# Single substitutions in a nanobody against a response regulator

Target, a response regulator: MAEILVLDDVLDAVILVKKILTKQGHTVHTFTEEEQAIGFAGKNHIDLAILDIKLKKMSGIQVLEQLKKLNSTIKVIMLTGYPTIETAREAIELGAGEYCVKPIDKKELEAKVAEVLAR

Starting nanobody, numbered sequentially along the chain: EVQLVESGGGLVQPGGSLTLSCAASGFPIRYLSAAWYRQAPGKKRELVAYINSIGKTDYMKSVKGRFTISRDNAKNSVYLQMNSLRAEDTAVYYCAAGFDYDDPATWGQGTLVTVSS

All structures and binding outcomes were computed from modeled complexes, and none was measured.

## L32H

With L32H, the complex was predicted to be far more loosely bound than with the starting nanobody, which remained the working design. Leu32, in the binder's CDR1, had only grazed the target's Ile85, and the histidine variant could not be placed reliably. So light a contact did not explain the size of the loss, although a polar ring may have disturbed the loop's own packing.

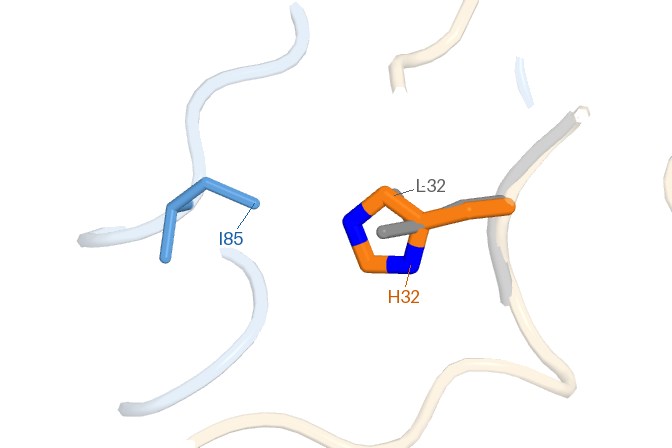
L32H overlaid on the earlier pose near target Ile85, with the old side chain gray, the new one orange and the target blue. Here and below, any dashes link polar atoms that lie close in one sampled model; a bond that most other predictions lack is treated as absent in the text.

## Y31R

The CDR1 substitution Y31R greatly loosened the binder's predicted hold and was not kept. Tyr31 had rested against the target's Ile92, Glu98 and Tyr99, whereas the arginine variant had no dependable binding geometry. Although arginine could in principle pair with Glu98, its flexible, charged side chain was probably a poor replacement for a flat ring.

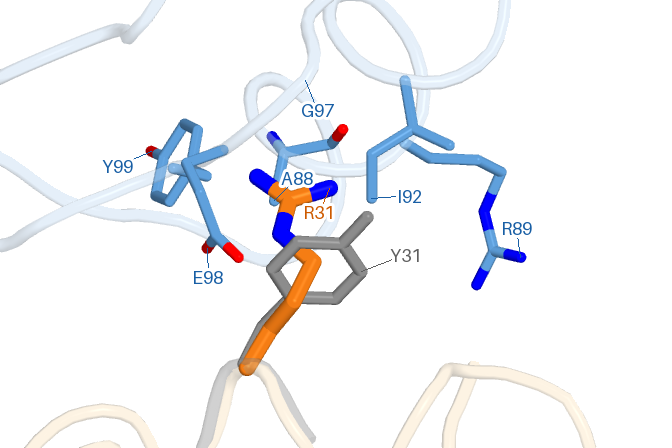
Y31R overlaid on the earlier pose, with target Ile92, Glu98 and Tyr99 among the residues shown.

## F27P

The modeled interaction suffered severely in the F27P variant, which was set aside. Phe27 in CDR1 had spanned a helical patch of the target formed by Ile85, Ala88, Arg89 and Ile92. The variant's position was uncertain, but proline probably could not cover this surface and may also have bent the loop.

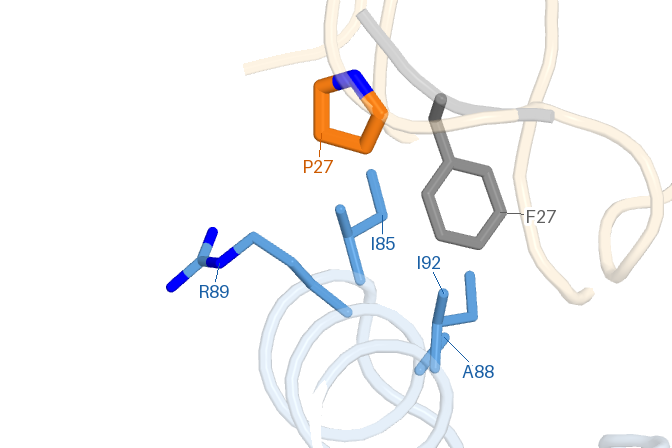
F27P beside target Ile85, Ala88, Arg89 and Ile92.

## Y31M

Predicted binding moved downward with Y31M, though less than with arginine, and the binder kept Tyr31. No reliable contacts could be assigned in place of those with the target's Ile92, Glu98 and Tyr99. The milder loss suggested that a nonpolar chain supplied part of what the ring had offered, without its shape or rigidity.

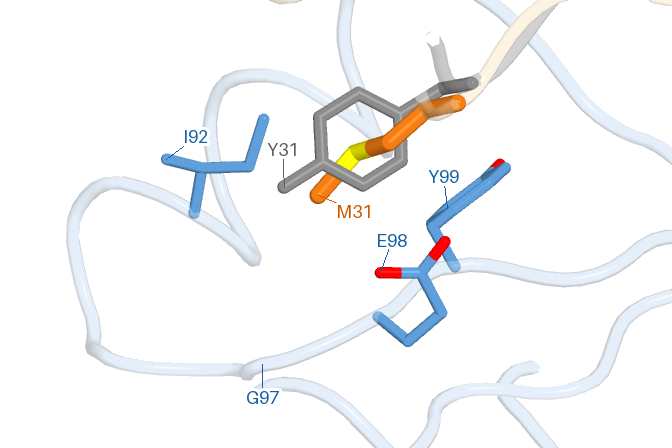
Y31M beside target Ile92, Gly97, Glu98 and Tyr99.

## F99I

With F99I, the modeled complex seemed much more loosely bound, and the working design stood. The binder's Phe99, in CDR3, had nestled among the target's Pro83, Thr84, Ile85, Tyr99 and Val101. The isoleucine variant settled into no clear orientation, suggesting that this largely nonpolar site needed more than a short, branched hydrophobic side chain.

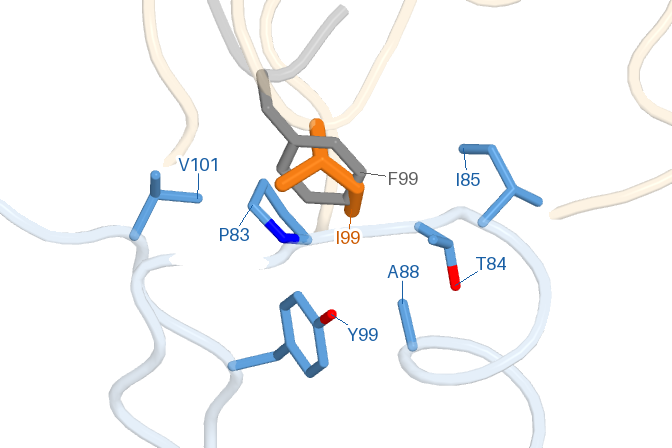
F99I among target Pro83, Thr84, Ile85, Ala88, Tyr99 and Val101.

## Y31F

Y31F left the predicted hold neither appreciably tighter nor looser and was not carried forward. Phe31 still lay against the target's Ile92 and Glu98 but no longer met its Tyr99, and a salt bridge between binder Lys56 and target Asp105 disappeared. Set beside the arginine and methionine variants, this implied that the aromatic ring mattered and the hydroxyl was dispensable.

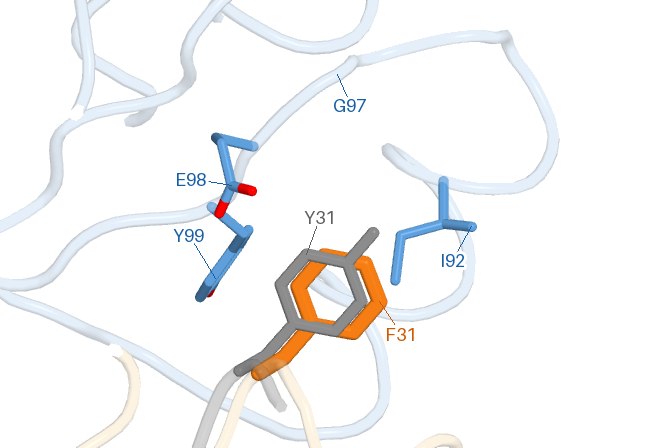
Y31F beside target Ile92, Gly97, Glu98 and Tyr99.

## F99K

The computed interaction suffered heavily in the F99K variant, so Phe99 stayed. The ring's fit between the target's Pro83, Ile85 and Val101 gave way to an ill-defined complex. Lysine would have brought a charge into mostly nonpolar surroundings, probably with little to repay the cost of shedding its water.

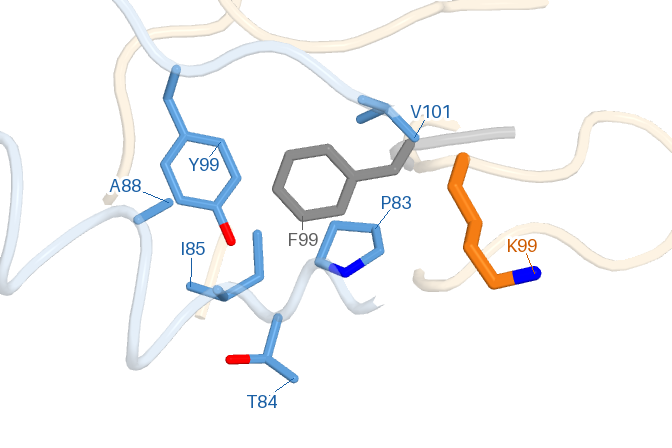
F99K overlaid on the earlier pose near target Pro83, Ile85, Tyr99 and Val101.

## F27H

Predicted binding fell steeply with F27H, and the substitution was dropped. No trustworthy arrangement replaced the contacts of Phe27 along the target helix from Ile85 to Ile92. Histidine preserved a flat ring, but one that was presumably too small and polar for this patch.

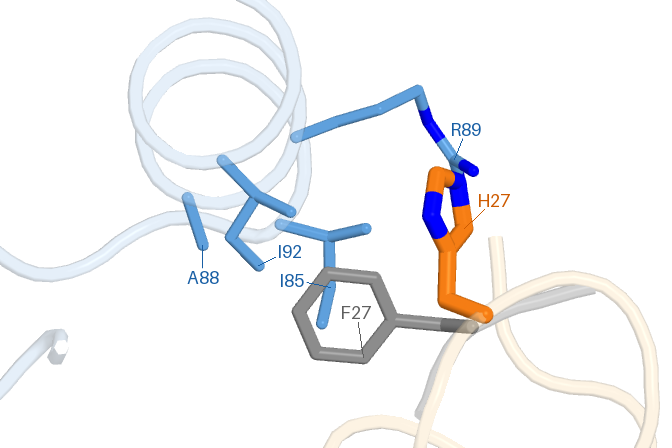
F27H overlaid on the earlier pose near target Ile85, Ala88, Arg89 and Ile92.

## F27I

With F27I, the complex was expected to be far more loosely bound, and Phe27 was retained. The model left it unclear whether isoleucine reached any of the helical residues that the ring had covered. Together with the histidine result, this suggested that the position needed both breadth and nonpolar character.

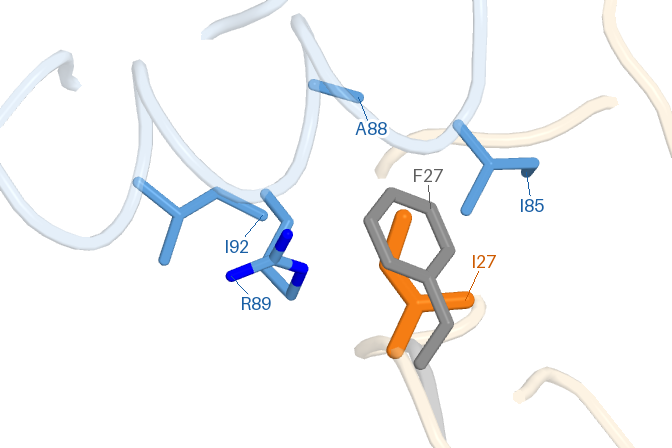
F27I beside target Ile85, Ala88, Arg89 and Ile92.

## F99L

F99L loosened the predicted hold and was not adopted, although it cost less than isoleucine or lysine. This variant also lacked a dependable placement. Leucine branches at the same carbon as phenylalanine and may have imitated it better than isoleucine did, while still underfilling the space between the target's Pro83, Ile85 and Tyr99.

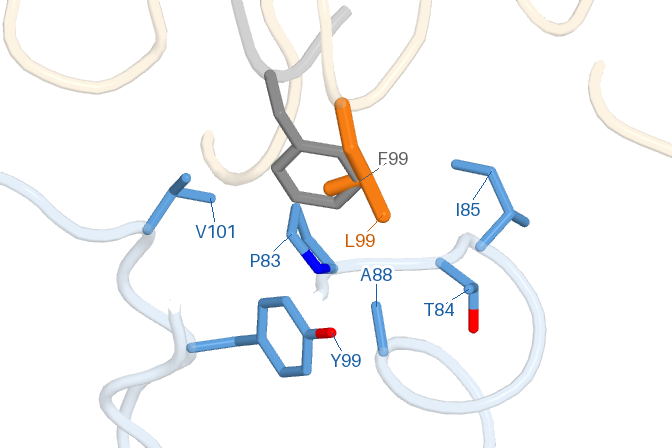
F99L among target Pro83, Thr84, Ile85, Ala88, Tyr99 and Val101.

## F99Y

The modeled interaction suffered greatly in the F99Y variant, leaving the working design unchanged. Only a hydroxyl had been added, yet the ring's contacts with the target could no longer be established. A plausible reading was that the site had neither room nor a hydrogen-bond partner for a polar tip, unlike the surroundings of binder position 31, which accepted either ring.

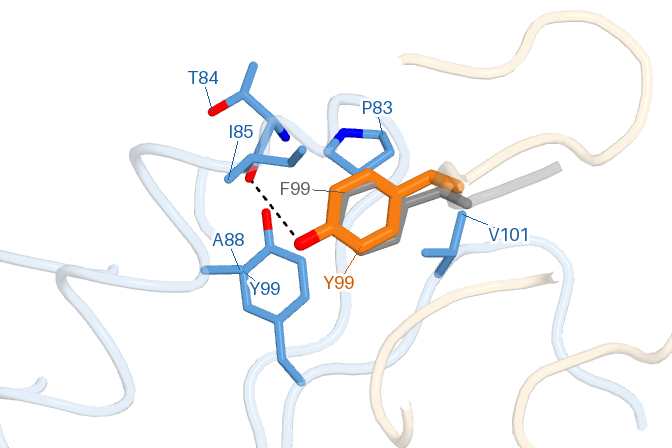
F99Y among target Pro83, Thr84, Ile85, Ala88, Tyr99 and Val101.

## F27G

Computed binding dropped sharply with F27G, which was discarded. Glycine removed the entire side chain that had covered the target's Ile85, Ala88, Arg89 and Ile92, and no well-defined complex emerged. Lost nonpolar contact was the likely cause, perhaps compounded by a more flexible CDR1.

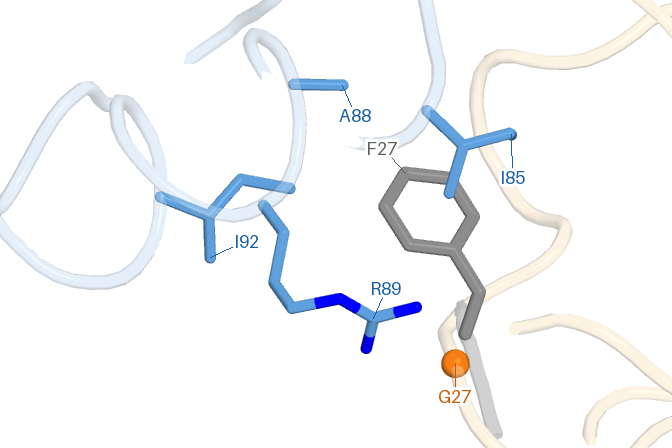
F27G overlaid on the earlier pose near target Ile85, Ala88, Arg89 and Ile92.

## D100R

With D100R, the modeled complex seemed more tightly bound, and this variant became the working design. Asp100 in CDR3 had made no lasting contact, whereas Arg100 formed a hydrogen bond to the backbone of the target's Lys102. Elsewhere, binder Ser53 gained a hydrogen bond to target Lys112, and binder Phe99 reached target Ala88. Binder Tyr31 lost touch with target Tyr99, and the salt bridge from binder Lys56 to target Asp105 was lost. The benefit may therefore have reflected a small resettling of the interface as well as the new backbone bond.

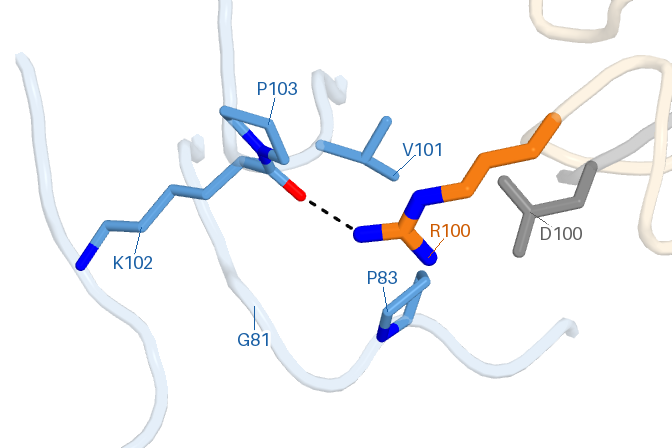
D100R beside target Gly81, Pro83, Val101, Lys102 and Pro103.

## Y101R

Y101R tightened the predicted hold further and was carried forward alongside D100R. Neither tyrosine nor arginine at this CDR3 position touched the target consistently, so direct contacts did not explain the gain. The neighboring Arg100 did acquire a hydrogen bond to the backbone of the target's Gly81, which suggested an indirect effect on the conformation of the loop.

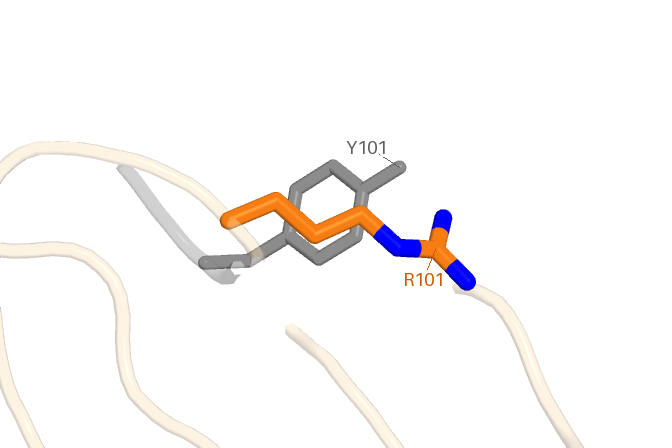
Y101R, with no target residue close enough to be drawn.

## R100Y

The computed interaction was essentially unaffected in the R100Y variant, and the working design kept Arg100. Arginine had bonded to the target backbone at Gly81 and Lys102 while leaning on Val101. Tyrosine preserved the Lys102 bond and the Val101 contact, gave up Gly81 and added contact with the target's Pro83. Positive charge thus appeared unnecessary here, with extra packing perhaps offsetting the lost hydrogen bond.

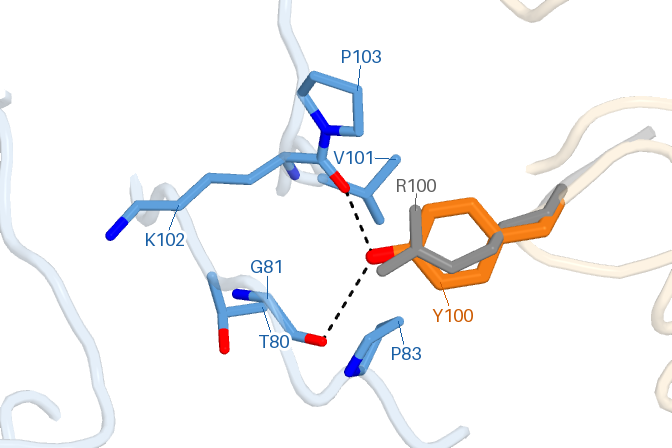
R100Y near target Gly81, Pro83, Val101 and Lys102.

## A105V

Predicted binding moved upward with A105V, which joined the working design. The binder's Ala105, in CDR3, had not engaged the target steadily, but valine reached the target's Ile85, and binder Arg100 gained contact with target Pro83. The larger nonpolar side chain probably extended the hydrophobic cluster that the binder's Val2, Phe27 and Phe99 already formed around Ile85.

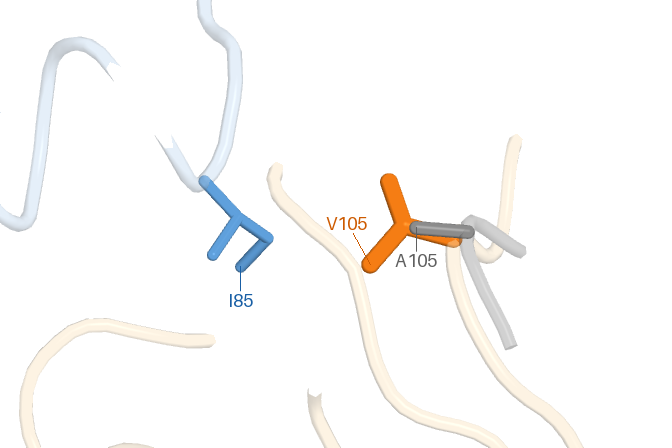
A105V beside target Ile85.

## F27Q

With F27Q, the complex was predicted to be far more loosely bound, and the substitution was rejected. Gln27 still touched the target's Arg89 but not Ile85, Ala88 or Ile92. The backbone hydrogen bond from binder Gly26 to target Arg89 also vanished, as did the contacts of binder Val2 with target Ile85 and binder Arg100 with target Val101.

The binder's Arg30 gained a hydrogen bond to the backbone of target Gly97, and its Tyr31 met target Ala88 and Tyr99, but these did not compensate. Replacing the ring with a polar amide seemed to have uncovered the helical patch and unsettled the contacts around it.

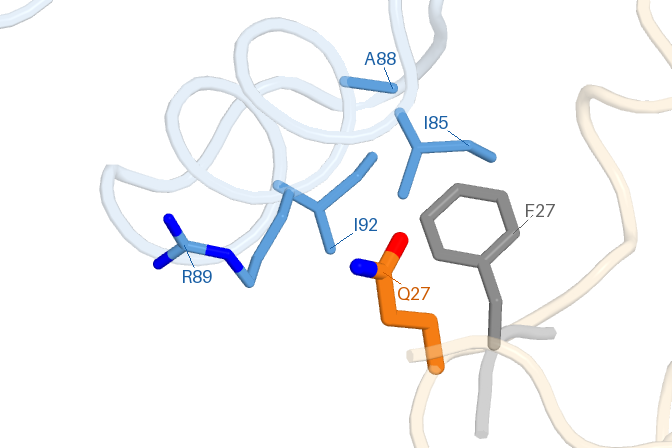
F27Q beside target Ile85, Ala88, Arg89 and Ile92.

## F99R

F99R made the predicted hold far looser and was not kept. In the working design, Phe99 had contacted the target's Pro83, Thr84, Ile85, Ala88, Tyr99 and Val101, whereas the arginine variant could not be positioned with any certainty. As with lysine, a long, charged side chain was probably incompatible with this site, even with the accumulated CDR3 substitutions present.

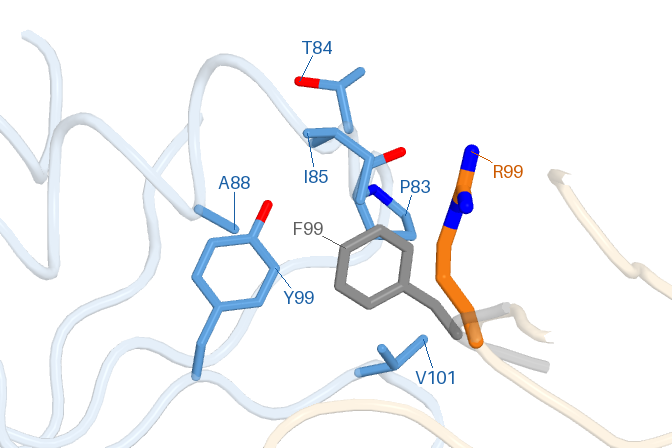
F99R overlaid on the earlier pose near target Pro83, Ile85, Tyr99 and Val101.

## The design combining D100R, Y101R and A105V

The best design overall carried D100R, Y101R and A105V, all in CDR3. It was predicted to bind far better than the starting nanobody, and its interface was modeled with moderate confidence.

Final sequence: EVQLVESGGGLVQPGGSLTLSCAASGFPIRYLSAAWYRQAPGKKRELVAYINSIGKTDYMKSVKGRFTISRDNAKNSVYLQMNSLRAEDTAVYYCAAGFRRDDPVTWGQGTLVTVSS

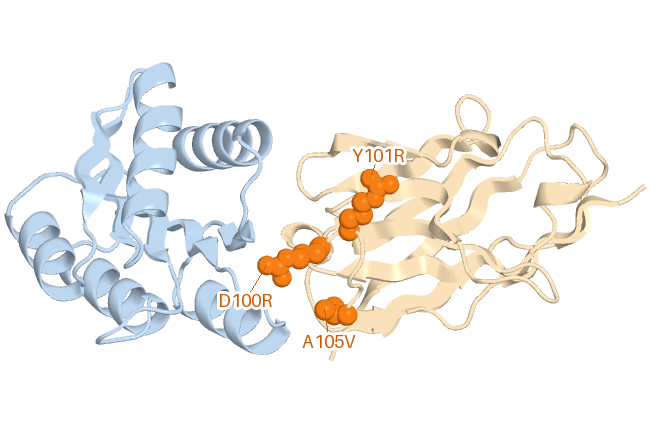
The whole final complex, with the target pale blue, the binder pale orange and the side chains that differ from the start as orange spheres.

## What the predictions favored

The predictions favored a binder anchored by phenylalanines at positions 27 and 99, the first covering the target helix from Ile85 to Ile92 and the second filling the site bounded by the target's Pro83, Ile85, Tyr99 and Val101. Binder position 31 called for an aromatic ring against target Ile92, with tyrosine and phenylalanine about equal. Around target Ile85, leucine was preferred to histidine at binder position 32, and valine to alanine at 105.

At binder position 100, the models favored a large side chain, arginine or tyrosine, in a residue that bonded to the backbone of target Lys102. Arginine was preferred to tyrosine at 101, apparently indirectly. The final model also showed binder Arg30 paired with target Glu98, though near the like-charged Arg119, and the CDR2 residues Ser53 and Ile54 against target Glu108 and Lys112, but no substitution tested these positions.

The changes to avoid, on these predictions, were charged, polar or smaller replacements for either phenylalanine, even an added hydroxyl at position 99, and loss of the ring at position 31. The predicted gains came from leaving that aromatic core intact and changing CDR3 positions that had made no lasting contact with the target.